User: How can a small binder cover a target surface where greasy leucine, isoleucine and valine side chains sit among polar glutamines and serines? The target is an EthD domain-containing protein from Pseudomonadaceae.

Target: MTKVFTLLHRRSGWSGAQFSEYWATIHKEHALDLAREGFFTGYIQNHLISDLRASGWPAADGIPEIWTPTADSLAELAASELYQQGAAKDEPNFTSGKIVSYVGDEGPERVLGVLSCPTPGIRHLLFAHADSQRQFGQITGILEQCNQGRAADVYSISHAAGERAQGVLCSGFWDDVKAAQQGVSVLASLLLQLPGVRPLNAGLYKSMVIVRPQCDQRVT

Starting minibinder: MSRRERRERREQRKRNKQTLKLLRDAAPARGSKKSLEGWKEFLKKFFKENDPDFADEVAEFLKEL

Predicted structure:
């Protein structure tokens, strides 16, 4: 099973609220059609509630988080008539067209705490380009210290368009917005001090489960 | 010292002050003395390794948390 994160940016002239409402209501129906045909086995909408742009981190307005049956399923979805006549035609109605997808391997590479699947709630989603296993270890260590013993996942990710750039997604789970803002701000600040780490996305998100993912917990 | 170098030093001092503020604001959420002391030890090591010019200032600041 493959995990896909897609970065969406709101249409010019739209508020975050307009983007989120359209995505969660009208656009969601196109994604449910794809799920019924077996293209997704899980789908979570992550809606931006706080960003770190003033600190030098870009922020997507929405991050669909998708579980696909196989590594090839994303390419099959993109080529499908169902996608092309549905979600693809609808994307310009609420997005800027600036769309980037990241692919992770089956499950997170590192799990902190016991939670291995996202639940409804407050979540940070931080994407960084990192070139080495040493940088991956440094980012994971910083996350562990900043996440305050809360559940968190670390993914190795790559750009879906076949670029060679390696990246890391740090995902943490929170029940309090103020604590999340404080922890994410420290995390984001410390990461910018690491040589060779380049910011791709950081923000706090409210997760909505659209299709409940089937979690595959692995002991490593 | 050039005008460019003076500007760079002012910007670095501003970033350093912002970093210390973030560390102070995050400290209450540690929840216990043991958790806070572990976090302080991590930060001292982190800055010694990644920003040694700032590390002594961080270490001194952490004594007051």
């Amino acid at each position: 099973m493959t995990k896909v994160f897609t970065l969406l940016h709101r249409r010019s002239g739209w508020s975050g609220a307009q983007f989120s409402e359209y995505w969660a209501t009208i656009h969601k129906e196109h994604a449910l059609d794809l799920a019924r045909e077996g293209f997704f086995t899980g789908y979570i909408q992550n809606h931006l509630i706080s960003d770190l742009r003033a600190s030098g981190w870009p922020a997507a307005d929405g991050i669909p988080e998708i579980w696909t049956p196989t590594a090839d399923s994303l390419a099959e979805l993109a080529a499908s008539e169902l996608y092309q006549q549905g979600a693809a035609k609808d994307e310009p109605n609420f997005t800027s067209g600036k769309i980037v997808s990241y692919v992770g391997d089956e499950g997170p590479e590192r799990v902190l705490g016991v939670l291995s699947c996202p639940t409804p709630g407050i979540r940070h989603l931080l994407f960084a380009h990192a070139d080495s296993q040493r940088q991956f270890g440094q980012i994971t260590g910083i996350l562990e210290q900043c996440n305050q013993g809360r559940a968190a996942d670390v993914y190795s990710i790559s750009h879906a368009a076949g670029e060679r750039a390696q990246g890391v997604l740090c995902s943490g789970f929170w029940d309090d917005v103020k604590a999340a803002q404080q922890g994410v701000s420290v995390l984001a600040s410390l990461l910018l001090q690491l040589p060779g780490v380049r910011p791709l996305n950081a923000g706090l998100y409210k997760s909505m489960v659209i299709v409940r993912p089937q979690c595959d917990q692995r002991v490593t | 010292m050039s005008r460019r170098e003076r500007r760079e030093r002012r910007e670095q001092r501003k970033r350093n002050k912002q970093t210390l503020k973030l560390l102070r604001d995050a400290a209450p959420a540690r929840g216990s003395k043991k958790s806070l002391e572990g976090w302080k030890e991590f930060l001292k090591k982190f800055f010694k390794e990644n920003d040694p010019d700032f590390a002594d200032e961080v270490a001194e600041f952490l004594k007051e948390l």

Model: It has to bury the nonpolar groups while leaving the polar ones with water or hydrogen-bond partners. All structures and binding effects here are computed, not measured. Each mutant is compared with the parent, the best design so far. Substitutions are in the binder, and residues numbered above 65 are the target's.

User: What do A29→N and F47→L do?

Model: A29, in helix 1, grazes Q148, and F47, in helix 2, rests on L190 and Q193. The mutant ranks worse. N29 hydrogen-bonds to Q182, but L47 loses L190, which may outweigh that gain.

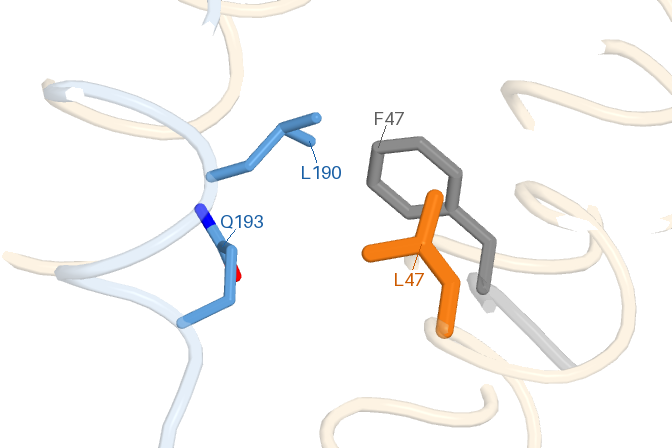
F47→L beside L190 and Q193, with the old side chain gray, the new one orange and target residues blue. Dashes in these pictures mark polar contacts in a single prediction; the text goes by what most predictions agree on, which may be fewer bonds.

User: And F46→N with F47→G?

Model: Both helix 2 rings cover L190 and Q193, and F46 also reaches I142 and L194. This pair ranks far lower. No reliable pose emerges, plausibly because so much nonpolar surface is gone.

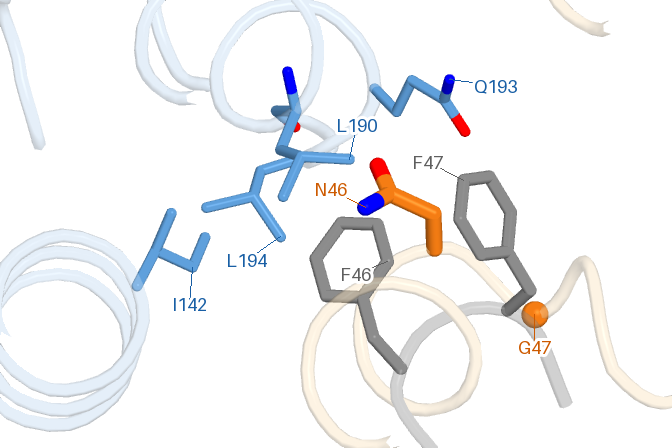
F46→N and F47→G, overlaid on the parent's pose near I142, L190, Q193 and L194.

User: What about A29→L alone?

Model: Replacing the alanine that skims Q148 is predicted to boost binding, so this becomes the parent. L29 nestles against A179 and Q182, and its backbone hydrogen-bonds to Q148. Leucine probably fills space that alanine leaves empty.

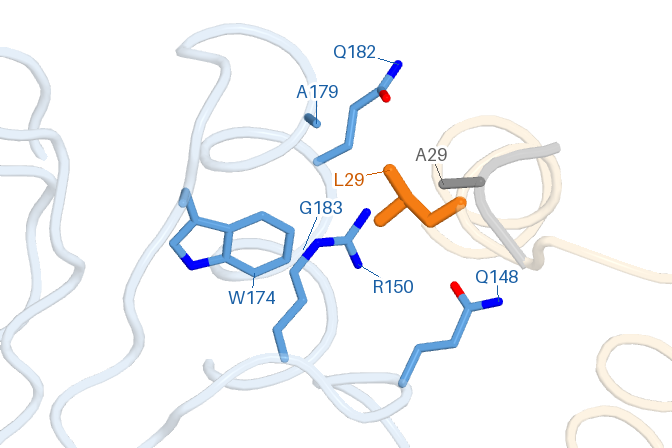
A29→L among Q148, W174, A179 and Q182.

User: How does W39→Q fare?

Model: W39, in helix 2, only brushes Q145 and V186. The mutant ranks far worse. Q39 stays near Q145 alone, and binder R30 loses its hydrogen bond to the Q145 backbone. The bulky tryptophan may brace the binder's own structure.

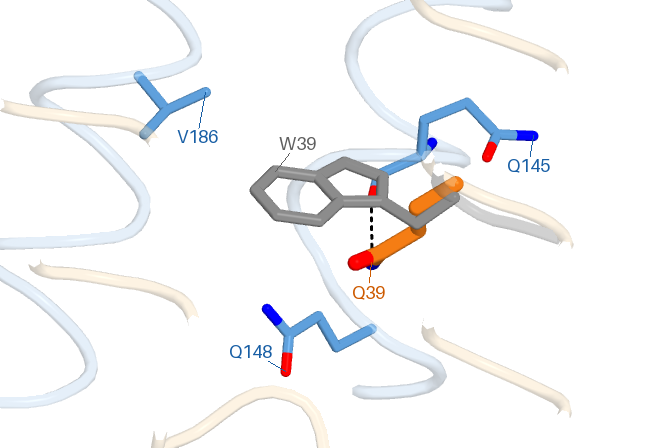
W39→Q near Q145, Q148 and V186.

User: And L43→F?

Model: L43, also in helix 2, lightly contacts L190. Phenylalanine ranks much lower and gives no dependable pose. Perhaps the ring is too large for the space.

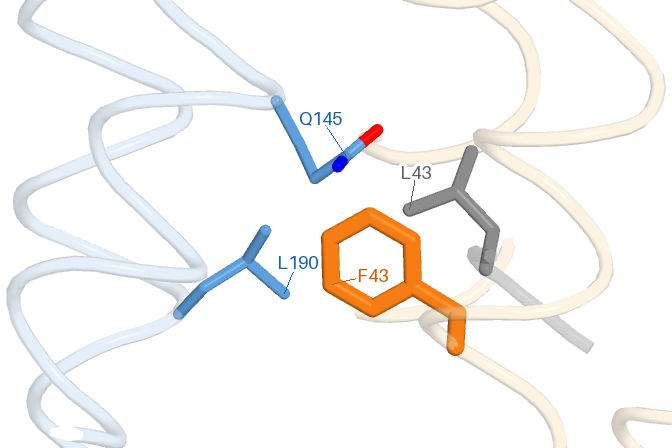
L43→F beside Q145 and L190.

User: What about F42→L with L43→K?

Model: F42 lies against I142 and Q145, while its neighbour L43 grazes L190. Together the substitutions are predicted to diminish binding sharply, and the pose is uncertain. Losing a ring or burying a charge could each be responsible.

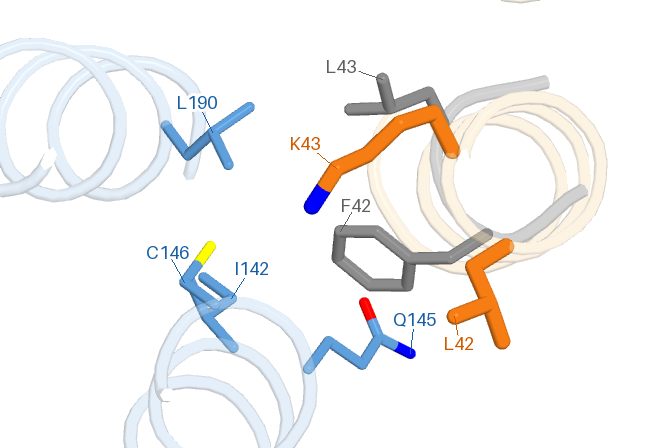
F42→L and L43→K near I142, Q145, C146 and L190.

User: What does L29→H do?

Model: L29 meets A179 and Q182, with a backbone hydrogen bond to Q148. Histidine ranks lower. It keeps the packing but lacks that bond, and its flat, more polar ring may fit less well.

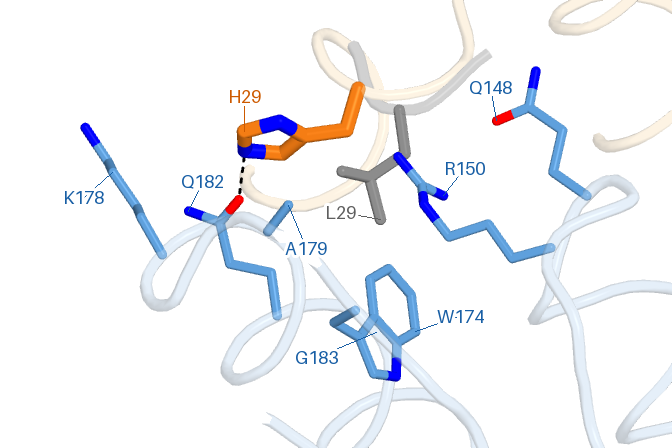
L29→H among Q148, W174, A179 and Q182.

User: And R15→I with L23→I?

Model: Both sit in helix 1, where R15 has no lasting target contact and L23 just reaches V186. The mutant ranks better and becomes the parent. Neither isoleucine adds a contact, but binder L22 and W39 now settle onto V186. That suggests an indirect adjustment, which either substitution could cause.

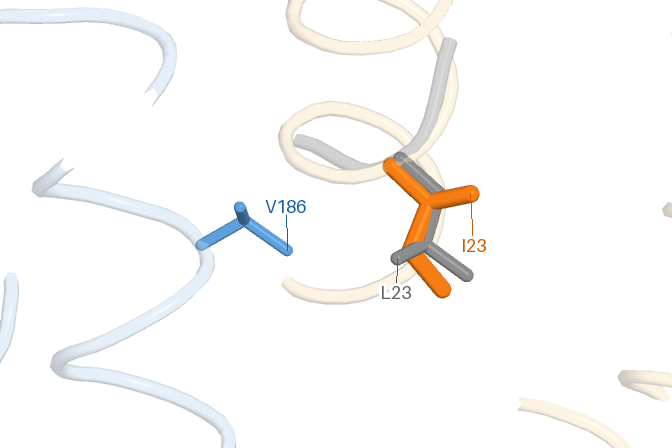
L23→I beside V186.

User: How about W39→F with F47→I?

Model: W39 now leans on V186, and F47 on L190 and Q193. This mutant ranks far below the parent. F39 shifts to Q145, I47 keeps only Q193, and binder L22 and A26 come off V186. New hydrogen bonds elsewhere apparently cannot replace the nonpolar packing.

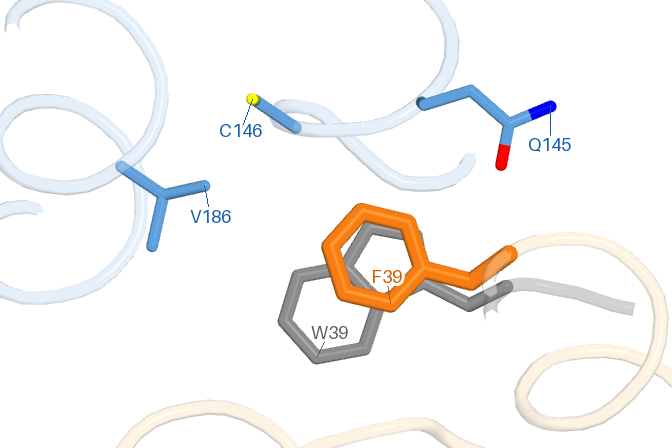
W39→F near Q145, C146 and V186.

User: And L29→F with N50→R?

Model: L29 fits against W174, A179 and Q182, while N50, in helix 2, skims Q193, L194 and P195. The pair ranks worse. R50 keeps those light contacts, but F29 moves to Q148, and binder L22 and A26 lose V186. The ring may not fit leucine's niche.

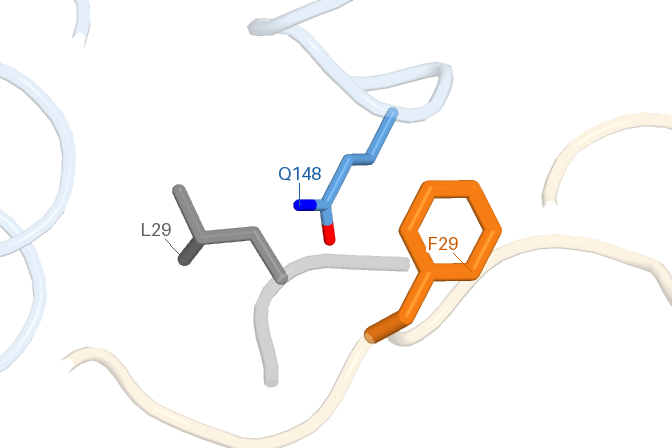
L29→F beside Q148, with the parent overlaid on the new pose.

User: What happens with T19→Y and D51→H?

Model: T19, in helix 1, brushes S189 and Q193, and the loop residue D51 brushes Q193. Predicted binding diminishes greatly. Y19 lies on S189 and hydrogen-bonds to Q193, H51 remains peripheral, and binder F47 loses Q193. Tyrosine may disturb the packing there, though its effect is not isolated.

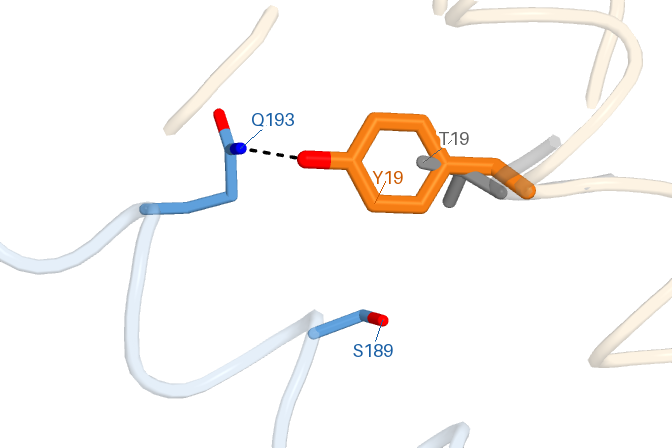
T19→Y beside S189 and Q193.

User: And T19→Y with L22→T?

Model: T19 sits at the edge of S189 and Q193, and L22, a turn along, covers S185 and V186. The mutant ranks far worse, with no trustworthy pose. Crowding by tyrosine would fit both Y19 mutants, but T22 may contribute.

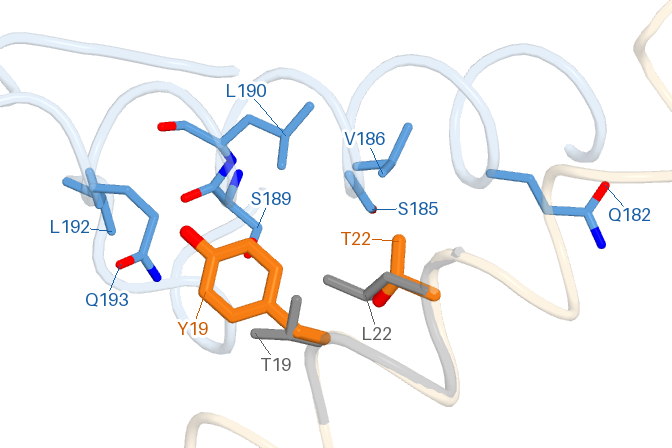
T19→Y and L22→T, overlaid on the parent's pose near S185, V186, S189 and Q193.

User: What about L22→Y with D25→F?

Model: L22 rests on S185 and V186, and D25, also in helix 1, grazes Q182. The ranking is about the same, so the parent stays. Y22 adds S189 and a hydrogen bond to target S55, while F25 lies on Q181 and Q182, bonding to the latter through its backbone. The contacts do not explain why nothing is gained.

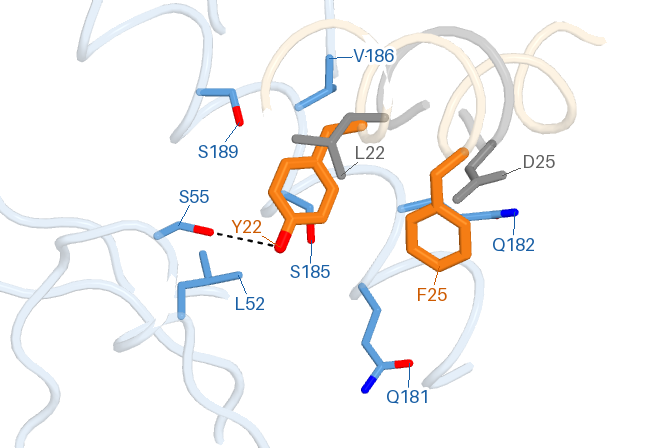
L22→Y and D25→F near target S55, Q181, Q182, S185 and V186.

User: How do T19→G and F47→K fare?

Model: T19 lightly meets S189 and Q193, and F47 covers L190 and Q193. This combination ranks much lower and cannot be placed reliably. Glycine may loosen helix 1, and lysine would bring charge to a nonpolar patch.

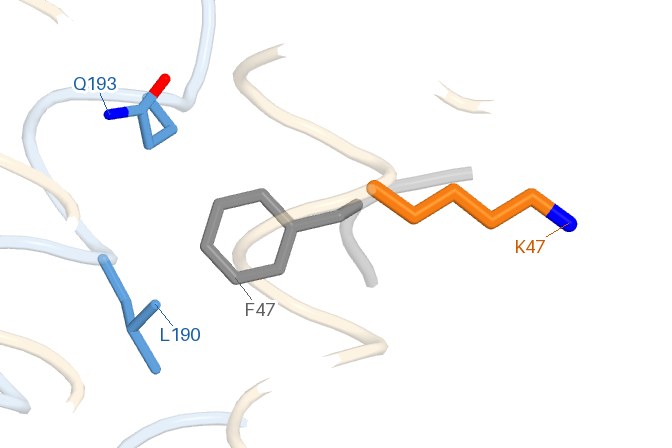
F47→K, overlaid on the parent's pose beside L190 and Q193.

User: And L22→A with R30→F?

Model: L22 contacts S185 and V186. R30, in the loop, lies along Q148 and hydrogen-bonds to it and to the backbones of Q145 and C146. The mutant ranks higher, and both substitutions carry forward. A22 keeps V186, F30 rests on Q148, and binder D25 gains a backbone hydrogen bond to Q182. Arginine's bonds may scarcely repay the cost of shedding water, or the smaller alanine may let the helix sit closer.

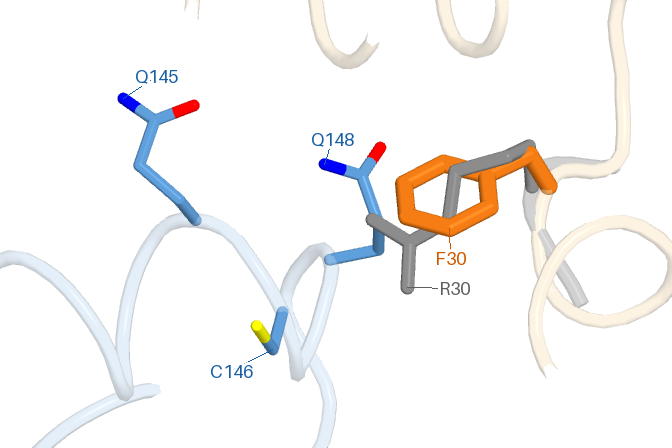
R30→F near Q145, C146 and Q148.

User: What do L29→F and F42→I do?

Model: L29 sits among R150, W174, A179 and Q182, with a backbone bond to R150, and F42 covers I142 and Q145. They are predicted to diminish binding greatly, leaving no clear pose. F29 may be too bulky, and branched isoleucine may replace the F42 ring poorly.

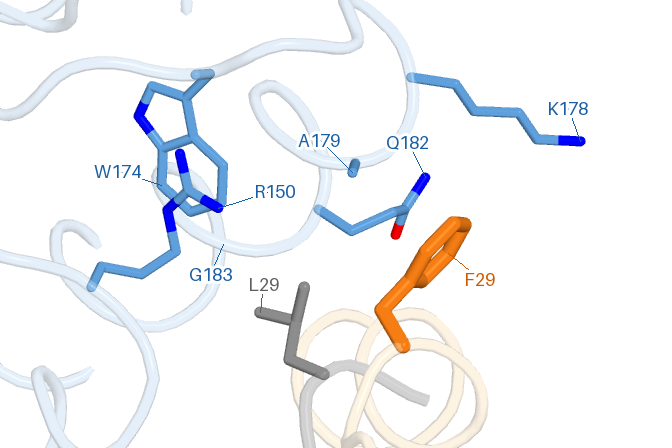
L29→F among R150, W174, A179 and Q182.

User: How about D25→E with F47→I?

Model: The backbone of D25 bonds to Q182, and F47 lies on L190 and Q193. The ranking hardly moves, and the parent is kept. E25 retains the bond, while I47 loses L190. New hydrogen bonds from binder N16 and T19 to Q193 may compensate.

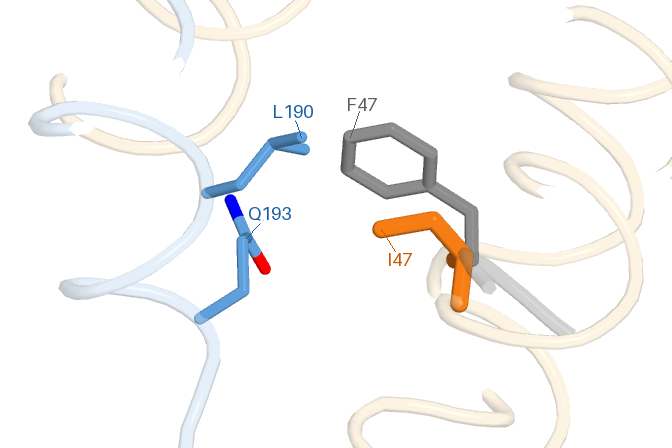
F47→I beside L190 and Q193.

User: And D51→N?

Model: D51, in the loop after helix 2, only grazes Q193. Asparagine ranks better and is kept. N51 hydrogen-bonds to Q193, as binder Q12 and N16 now do, and I15 meets L192. A neutral amide can both donate and accept hydrogen bonds, which probably suits this glutamine.

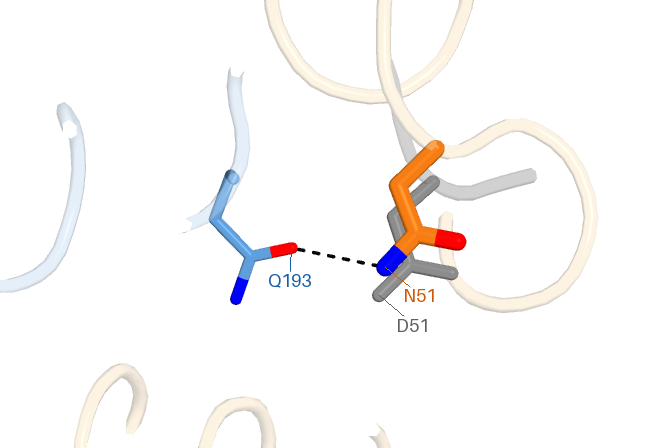
D51→N beside Q193.

User: Which design is best overall?

Model: The one carrying R15→I, L22→A, L23→I, A29→L, R30→F and D51→N. It ranks far better than the start, and its interface is predicted with confidence.

Final design: MSRRERRERREQRKINKQTLKAIRDAAPLFGSKKSLEGWKEFLKKFFKENNPDFADEVAEFLKEL

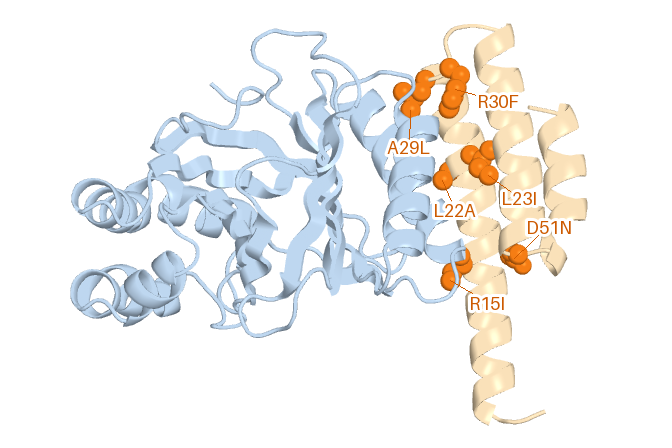
The final complex, with the target pale blue, the binder pale orange and side chains that differ from the start as orange spheres.

User: What does this target want from a binder?

Model: The predictions favor a nonpolar core with a neutral, polar rim. On binder helix 2, aromatic F42, F46 and F47, together with L43, cover I142, L190 and L194. Bulky W39 joins the small A22 and A26 around V186. Leucine at 29 suits the niche by W174, A179 and Q182, with F30 against Q148. At the rim, binder Q12, N16, T19 and N51 hydrogen-bond to Q193.

They disfavor glutamine at 39, phenylalanine at 43 and histidine at 29. Paired substitutions also argue, less directly, against large rings at 19 or 29 and against polar or charged residues in the helix 2 core. Positions 22 and 25 appear more tolerant, and 47 can accept isoleucine in some settings, but added contacts alone do not ensure stronger predicted binding.